# A nanobody against SoxY, mutant by mutant

Our target is the thiosulfate oxidation carrier protein SoxY from Methylomonas: MQRRNFIRHLISLTLIPPFLQPRLAHAAWPSEHFAGGDFASRFEQLFGGQTIIDSPEINITLPDIAENGAVVPITIDSELERIERLYIWVEKNPTPLAAEFELSPEIAVFLTARIKMAESCNVVVIARQGQRLLRNQQWVKVMQGGCGTG

Our starting nanobody, numbered sequentially like the target, is: EVQLVESGGGLVQPGGSLRLSCAASGVTSSNYIMGWFRQAPGKGREFVATHSVDSYNERTNYADSVKGRFTISRDNAGNSVYLQMNSLRAEDTAVYYCLFVSYTYGPDNEIYEYWGQGTQVTVSS

In silico complex, binder last:
Amino acid sequence: MQRRNFIRHLISLTLIPPFLQPRLAHAAWPSEHFAGGDFASRFEQLFGGQTIIDSPEINITLPDIAENGAVVPITIDSELERIERLYIWVEKNPTPLAAEFELSPEIAVFLTARIKMAESCNVVVIARQGQRLLRNQQWVKVMQGGCGTG
Amino acid sequence: EVQLVESGGGLVQPGGSLRLSCAASGVTSSNYIMGWFRQAPGKGREFVATHSVDSYNERTNYADSVKGRFTISRDNAGNSVYLQMNSLRAEDTAVYYCLFVSYTYGPDNEIYEYWGQGTQVTVSS
């Protein structure tokens, strides 16, 4: 009995490279959050019953016109304190939640990413500050839709 | 419905100036993007400048190739947009199209997109 346990522990160690499965292999985003579906349903699933406050203090830098929807740059910055999570929603994408980030509350918000936009629509940014949900948004015209959509 | 009427195109020498106008009628939206695109022969439409208004912001944006030379503006009622084009170059030769996009927020938003018929700008000595 003890001898077989040693052999299995060795196999477990060799089959699981714990130092290679850090935060990069661990999804920062729950897979159910990124399920396909319409924006209203997915948004309600995550935030339903919670009060959302419009906050112009969340600064969004997006182009007004995205000539190529496959690669749309976004910068989010804020002087707001104790922001714990950020969500980037693209209302008309087949998977409306484009990104979700866990932030250190001690650090100022500064984030740059590239998102796909299937068509012209609103980009909604949600920030969690303790029990509060804060929102800002910007509508973007897409000239040429993102790759992988019709 | 919304109609866009462009004017102000023409022939000008390099270094000269033109002012394009785009008059929109039937517009009632408070969230919009107005602007200009251009199309040179054998090329696709290229972004020039936008003026946009939404709940929080009023913004202008310019293509790198026109920054410092072109200025977009609108009248106080928001029914017309203007493009002041200074220090014109041969590469500015194109048909200039007015764009108007209005929208409402939300997942079932209404999007109205209109293009003008174009006005020719020719920069030649």

Every structure and binding effect here is computed, and none is measured.

## The binder's loops around target Trp139 and Asp64

We begin with Ile33Arg, and with it in place the binder is predicted to bind far worse. Ile33, in CDR1, rests against target Trp139, while the mutant has no reliable pose. A long, charged side chain probably suits that hydrophobic contact poorly. The starting design remains the incumbent, our best so far.

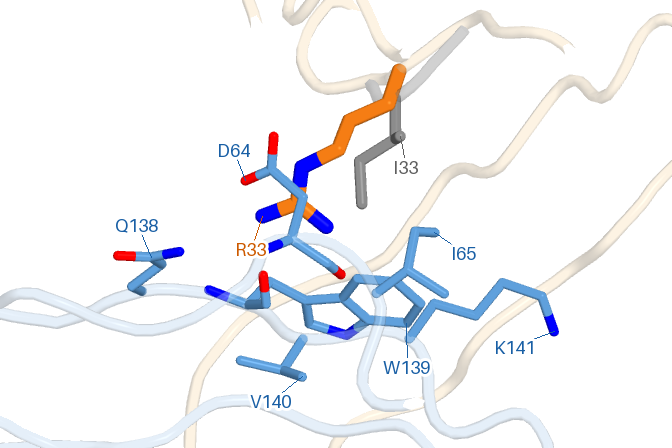
Ile33Arg is overlaid on the earlier pose near target Asp64 and Trp139, with the old side chain gray, the new one orange and target residues blue. Only one of the repeated predictions is pictured each time, with dashes for its possible hydrogen bonds; the discussion ignores those that don't recur across predictions.

As a result of Arg59Leu, predicted affinity drops sharply. Arg59, in CDR2, forms a salt bridge with target Asp64 and touches target Gln138. The mutant cannot be placed with confidence, plausibly because leucine offers the carboxylate no partner.

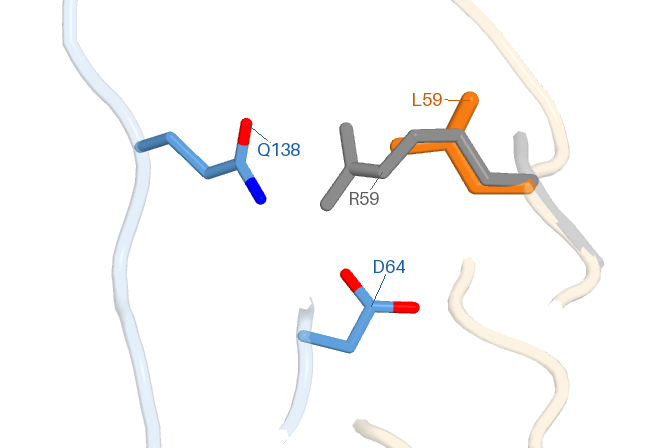
Arg59Leu is overlaid on the earlier pose beside target Asp64 and Gln138.

Next we change CDR2 by Tyr56Phe, with essentially no effect on modelled binding. The ring keeps touching target Pro56 but loses target Asp54, hydrogen bond included. The hydroxyl seems dispensable, but with nothing gained, the incumbent stays.

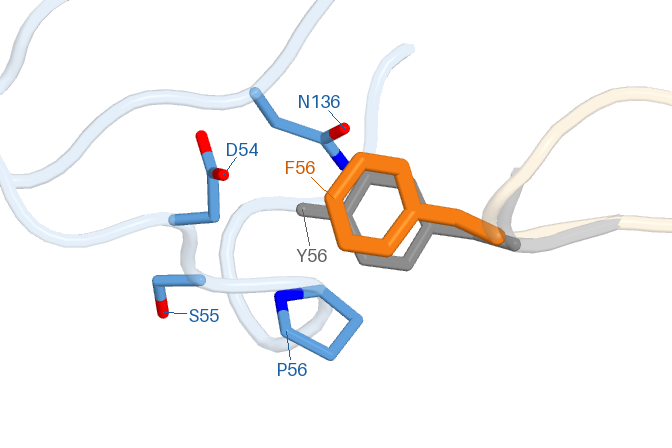
Tyr56Phe appears with target Asp54 and Pro56.

The short version for Tyr103Asn: much worse predicted binding. Tyr103, in CDR3, lies against target Trp139, and the mutant finds no convincing pose. A small amide presumably cannot replace that broad aromatic surface.

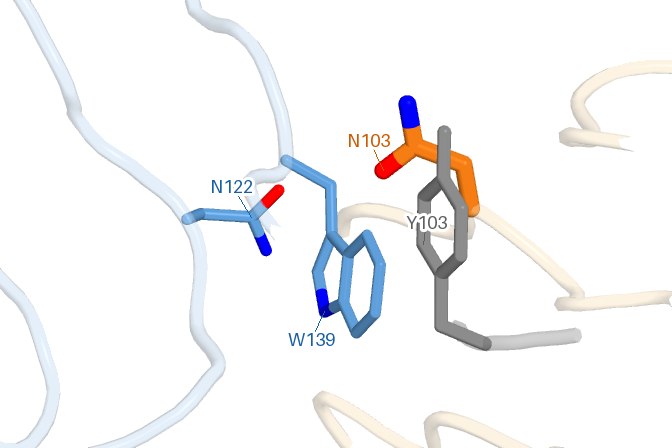
Tyr103Asn is shown beside target Asn122 and Trp139.

The Glu113Thr mutant, set against the incumbent, is computed to be a far weaker binder. Glu113, in CDR3, makes a salt bridge with target Lys141. Short, neutral threonine cannot, which may explain why the pose becomes uncertain.

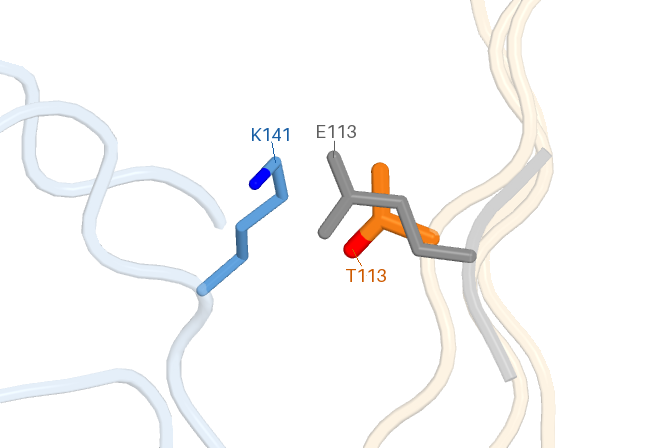
Glu113Thr is superimposed on the earlier pose near target Lys141.

With Ile111Ser, predicted engagement of the target strengthens. This CDR3 position touches target Trp139 before and after, and binder Tyr105 gains a hydrogen bond to that tryptophan's backbone. Perhaps the smaller side chain lets the loop settle differently. This mutant becomes the incumbent.

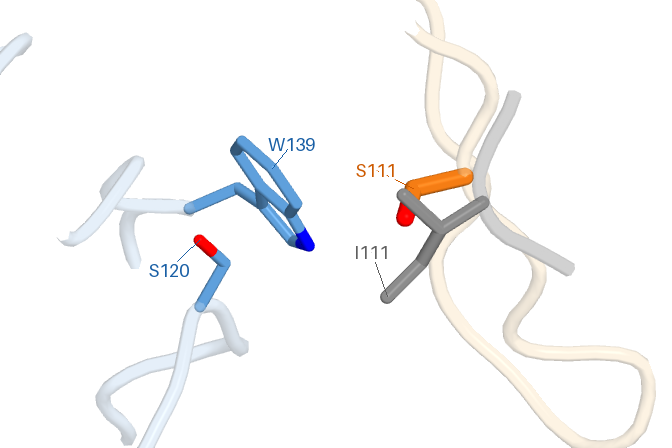
Ile111Ser appears with target Ser120 and Trp139.

## Target Ile65 and the stretch from Gln137 to Lys141

With Thr50Gln and Leu99Thr added together, the binder is expected to bind far worse. In the incumbent, Thr50 of CDR2 meets target Ile65, and Leu99 of CDR3 lies against target Lys141. The mutant gives no trustworthy pose, and we cannot divide the blame between its mutations.

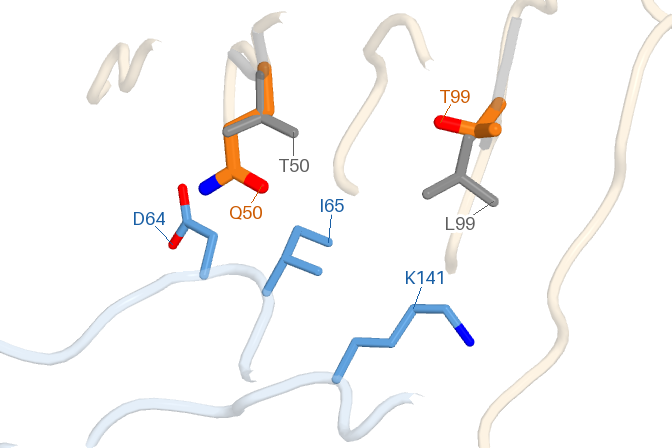
Thr50Gln and Leu99Thr are overlaid on the earlier pose near target Asp64, Ile65 and Lys141.

As a result of Tyr103Val, computed affinity decreases. Valine still touches target Trp139, and new contacts appear, including a hydrogen bond from binder Thr104's backbone to target Asn122. However, binder Asn109 loses its bond to target Glu91. Since valine fares less badly than asparagine did, hydrophobic contact may partly substitute for the ring.

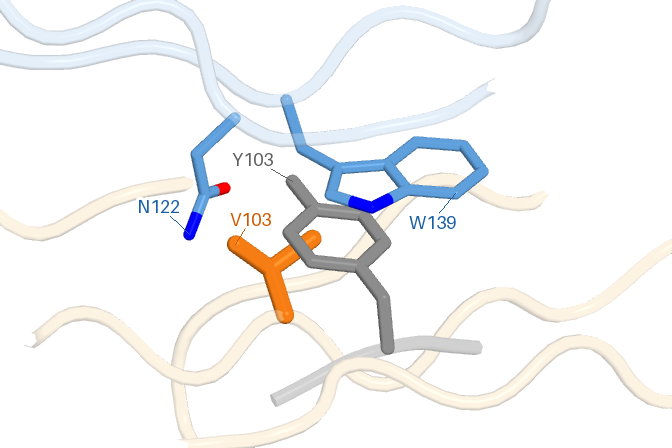
Tyr103Val is shown with target Asn122 and Trp139.

Now we change CDR3 by Tyr105Phe, and predicted binding is about the same. The ring still covers target Asn122, Gln137 and Gln138, but the hydrogen bond to the Trp139 backbone disappears. So that bond probably does not explain the benefit of Ile111Ser. We keep the tyrosine.

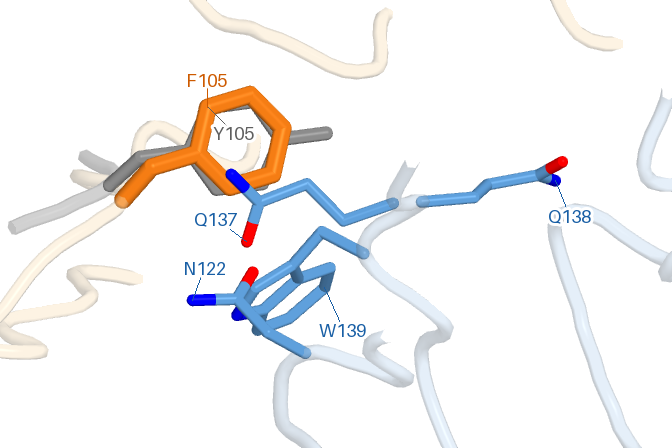
Tyr105Phe appears among target Asn122, Gln137, Gln138 and Trp139.

For Leu99Asp, in short, the prediction is much worse binding. Leucine's contact with target Lys141 gives way to an uncertain pose. You might expect an acid to suit a lysine, but lysine also has a long hydrocarbon stem, and this position may need nonpolar packing.

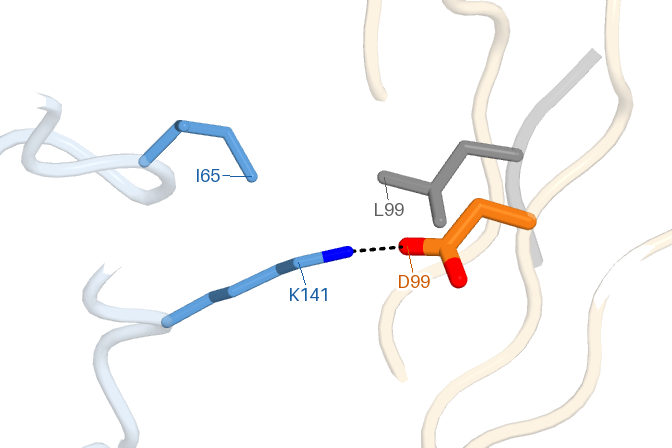
Leu99Asp is shown near target Ile65 and Lys141.

The mutant carrying Leu99Phe and Asn109Ser is modelled as a stronger binder than the incumbent. Phe99 keeps the contact with target Lys141, and Ser109, also in CDR3, keeps the hydrogen bond to target Glu91. Binder Thr104 gains a backbone bond to target Asn122, and binder Glu113 adds packing against Lys141, while Tyr105 loses its bond to the target backbone. A larger nonpolar face or a shorter polar side chain could each help, and we cannot separate them. Both mutations join Ile111Ser in the incumbent.

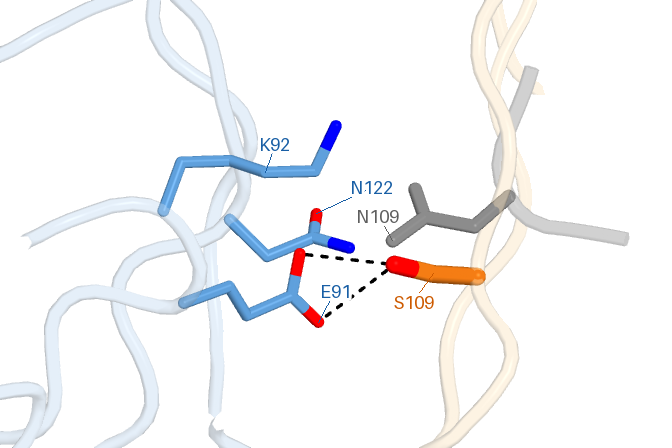
Asn109Ser appears with target Glu91, Lys92 and Asn122.

With Thr50Tyr and Tyr103Phe, predicted engagement wanes. Tyr50 keeps touching target Ile65 and adds packing and a hydrogen bond to target Asp64, while Phe103 stays against target Trp139. But the binder's framework Asn61 loses its bond to Asp64, and Glu113 its packing on target Lys141. Either the added bulk or the missing hydroxyl could be responsible.

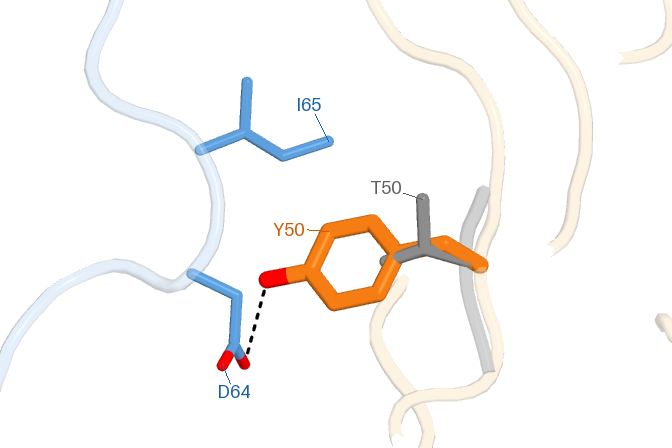
Thr50Tyr is shown beside target Asp64 and Ile65.

With Tyr56Phe and Glu113Lys in place, the binder is predicted to bind far worse. Tyr56 touches target Pro56 and Glu113 pairs with target Lys141, but the mutant has no dependable pose. Repulsion between the lysines is the natural suspect, since Tyr56Phe alone is neutral in the starting design, though Glu113Lys is not tested by itself.

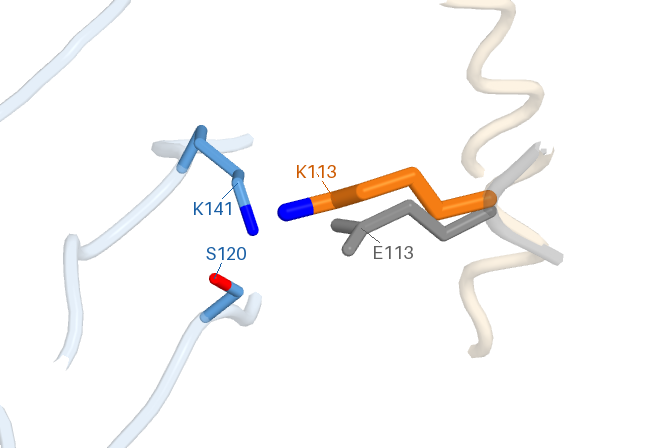
Glu113Lys is superimposed on the earlier pose near target Ser120 and Lys141.

## The middle of CDR3 and target Glu91, Asn122 and Gln137

When Tyr105Phe is made in the current incumbent, computed affinity roughly holds. Either ring rests on target Asn122 and Gln137, so again the hydroxyl appears to add little. The incumbent is unchanged.

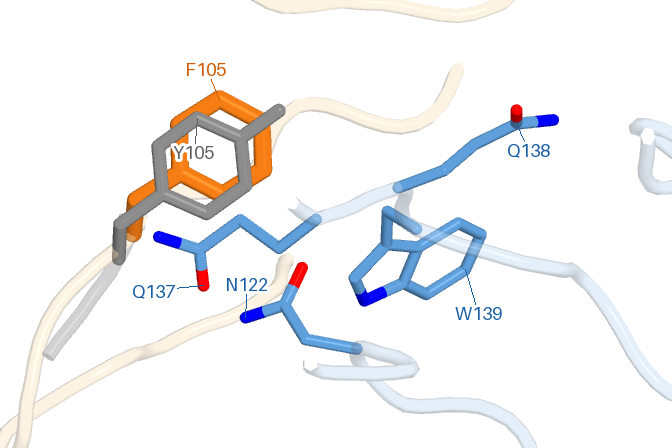
Tyr105Phe is drawn with target Asn122, Gln137, Gln138 and Trp139.

We next change the binder by Thr50Leu and Tyr105Leu, and a large predicted impairment follows. Leu50 reaches target Asp64 as well as Ile65, while Leu105 keeps target Gln137 but loses Asn122. Hydrogen bonds from binder Ser52 to Asp64 and from binder Thr104 to Asn122 vanish, and new contacts with target Phe43 and Trp139 evidently do not compensate. Either leucine might be disturbing its polar neighbours.

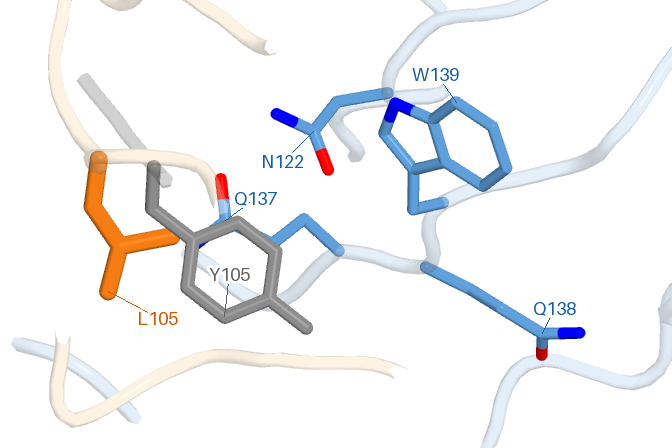
Tyr105Leu appears near target Asn122 and Gln137.

The short version for Gly106Ser: better predicted binding. The glycine only grazes target Phe39, Glu91 and Gln137, whereas Ser106 makes a backbone hydrogen bond to Gln137. Binder Ser109 gains a bond to target Asn122, although Tyr105 stops touching that residue. Serine is less flexible than glycine and may steady the loop. The incumbent takes on this mutation.

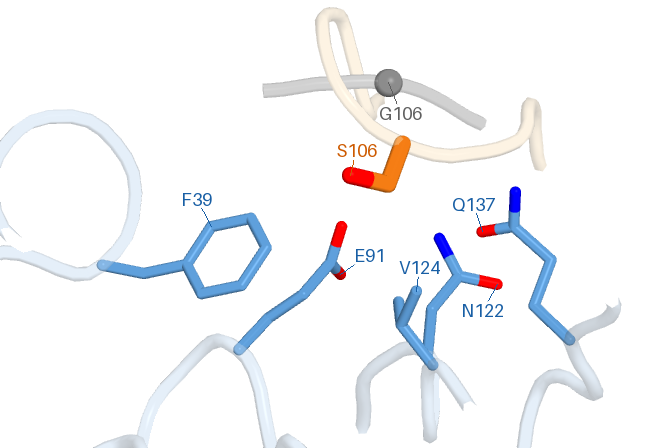
Gly106Ser is shown among target Phe39, Glu91, Asn122 and Gln137.

The Ser109Val mutant, set against that incumbent, is expected to be a far weaker binder. Serine hydrogen-bonds to target Glu91 and Asn122, while valine makes no lasting target contact. Binder Ser106 also loses its bond to target Gln137. Despite new contacts from binder Thr50, Arg59 and Tyr105, removing the hydroxyl seems to undo a connected polar network.

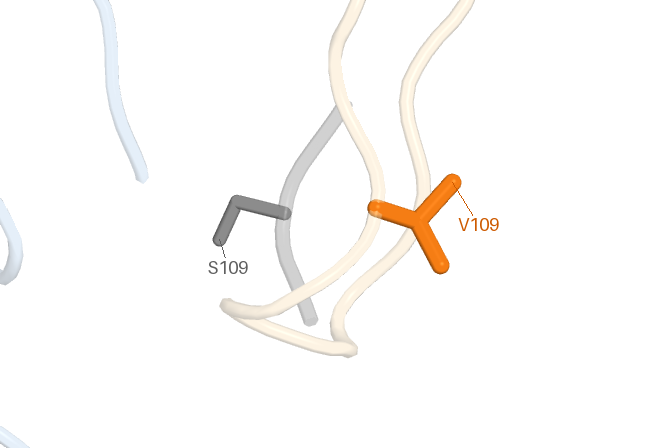
Ser109Val is shown with the old binder laid onto the new pose and no target residue near enough to draw.

## The whole interface

The best design overall carries Leu99Phe, Gly106Ser, Asn109Ser and Ile111Ser. Its interface is modelled with confidence, and it is predicted to bind far better than the starting nanobody.

Its sequence is: EVQLVESGGGLVQPGGSLRLSCAASGVTSSNYIMGWFRQAPGKGREFVATHSVDSYNERTNYADSVKGRFTISRDNAGNSVYLQMNSLRAEDTAVYYCFFVSYTYSPDSESYEYWGQGTQVTVSS

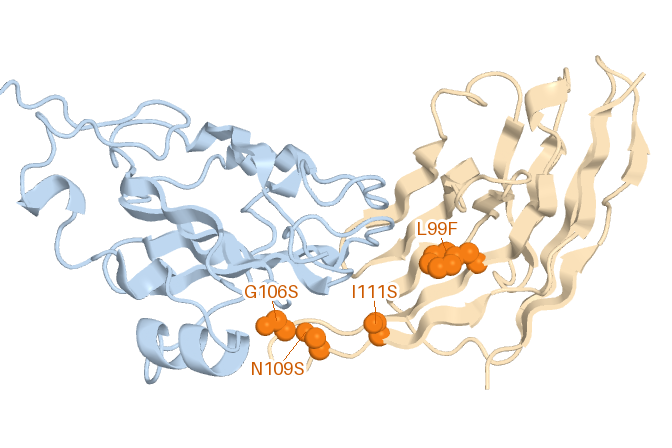
The final complex shows the target in pale blue and the binder in pale orange, with side chains that differ from the start as orange spheres.

So what does SoxY want from a binder? Around target Trp139, the predictions favor hydrophobic packing from Ile33, Val101 and Tyr103, with serine preferred to isoleucine at 111. At target Lys141, they favor an acid at binder position 113 and a sizeable nonpolar residue at 99. Target Asp64 is best served by positively charged Arg59, supported by Ser52 and Asn61, while Thr50 and the framework's Phe37 and Phe47 cover target Ile65.

In the middle of CDR3, the predictions favor serines at 106 and 109, which link to target Gln137, Glu91 and Asn122, and they accept either tyrosine or phenylalanine at 105. They argue against breaking the salt bridges, putting arginine at 33 or aspartate at 99, replacing the ring at 103 with something small, or making 109 nonpolar. Larger residues at 50 also look unpromising, though we only see them alongside other mutations.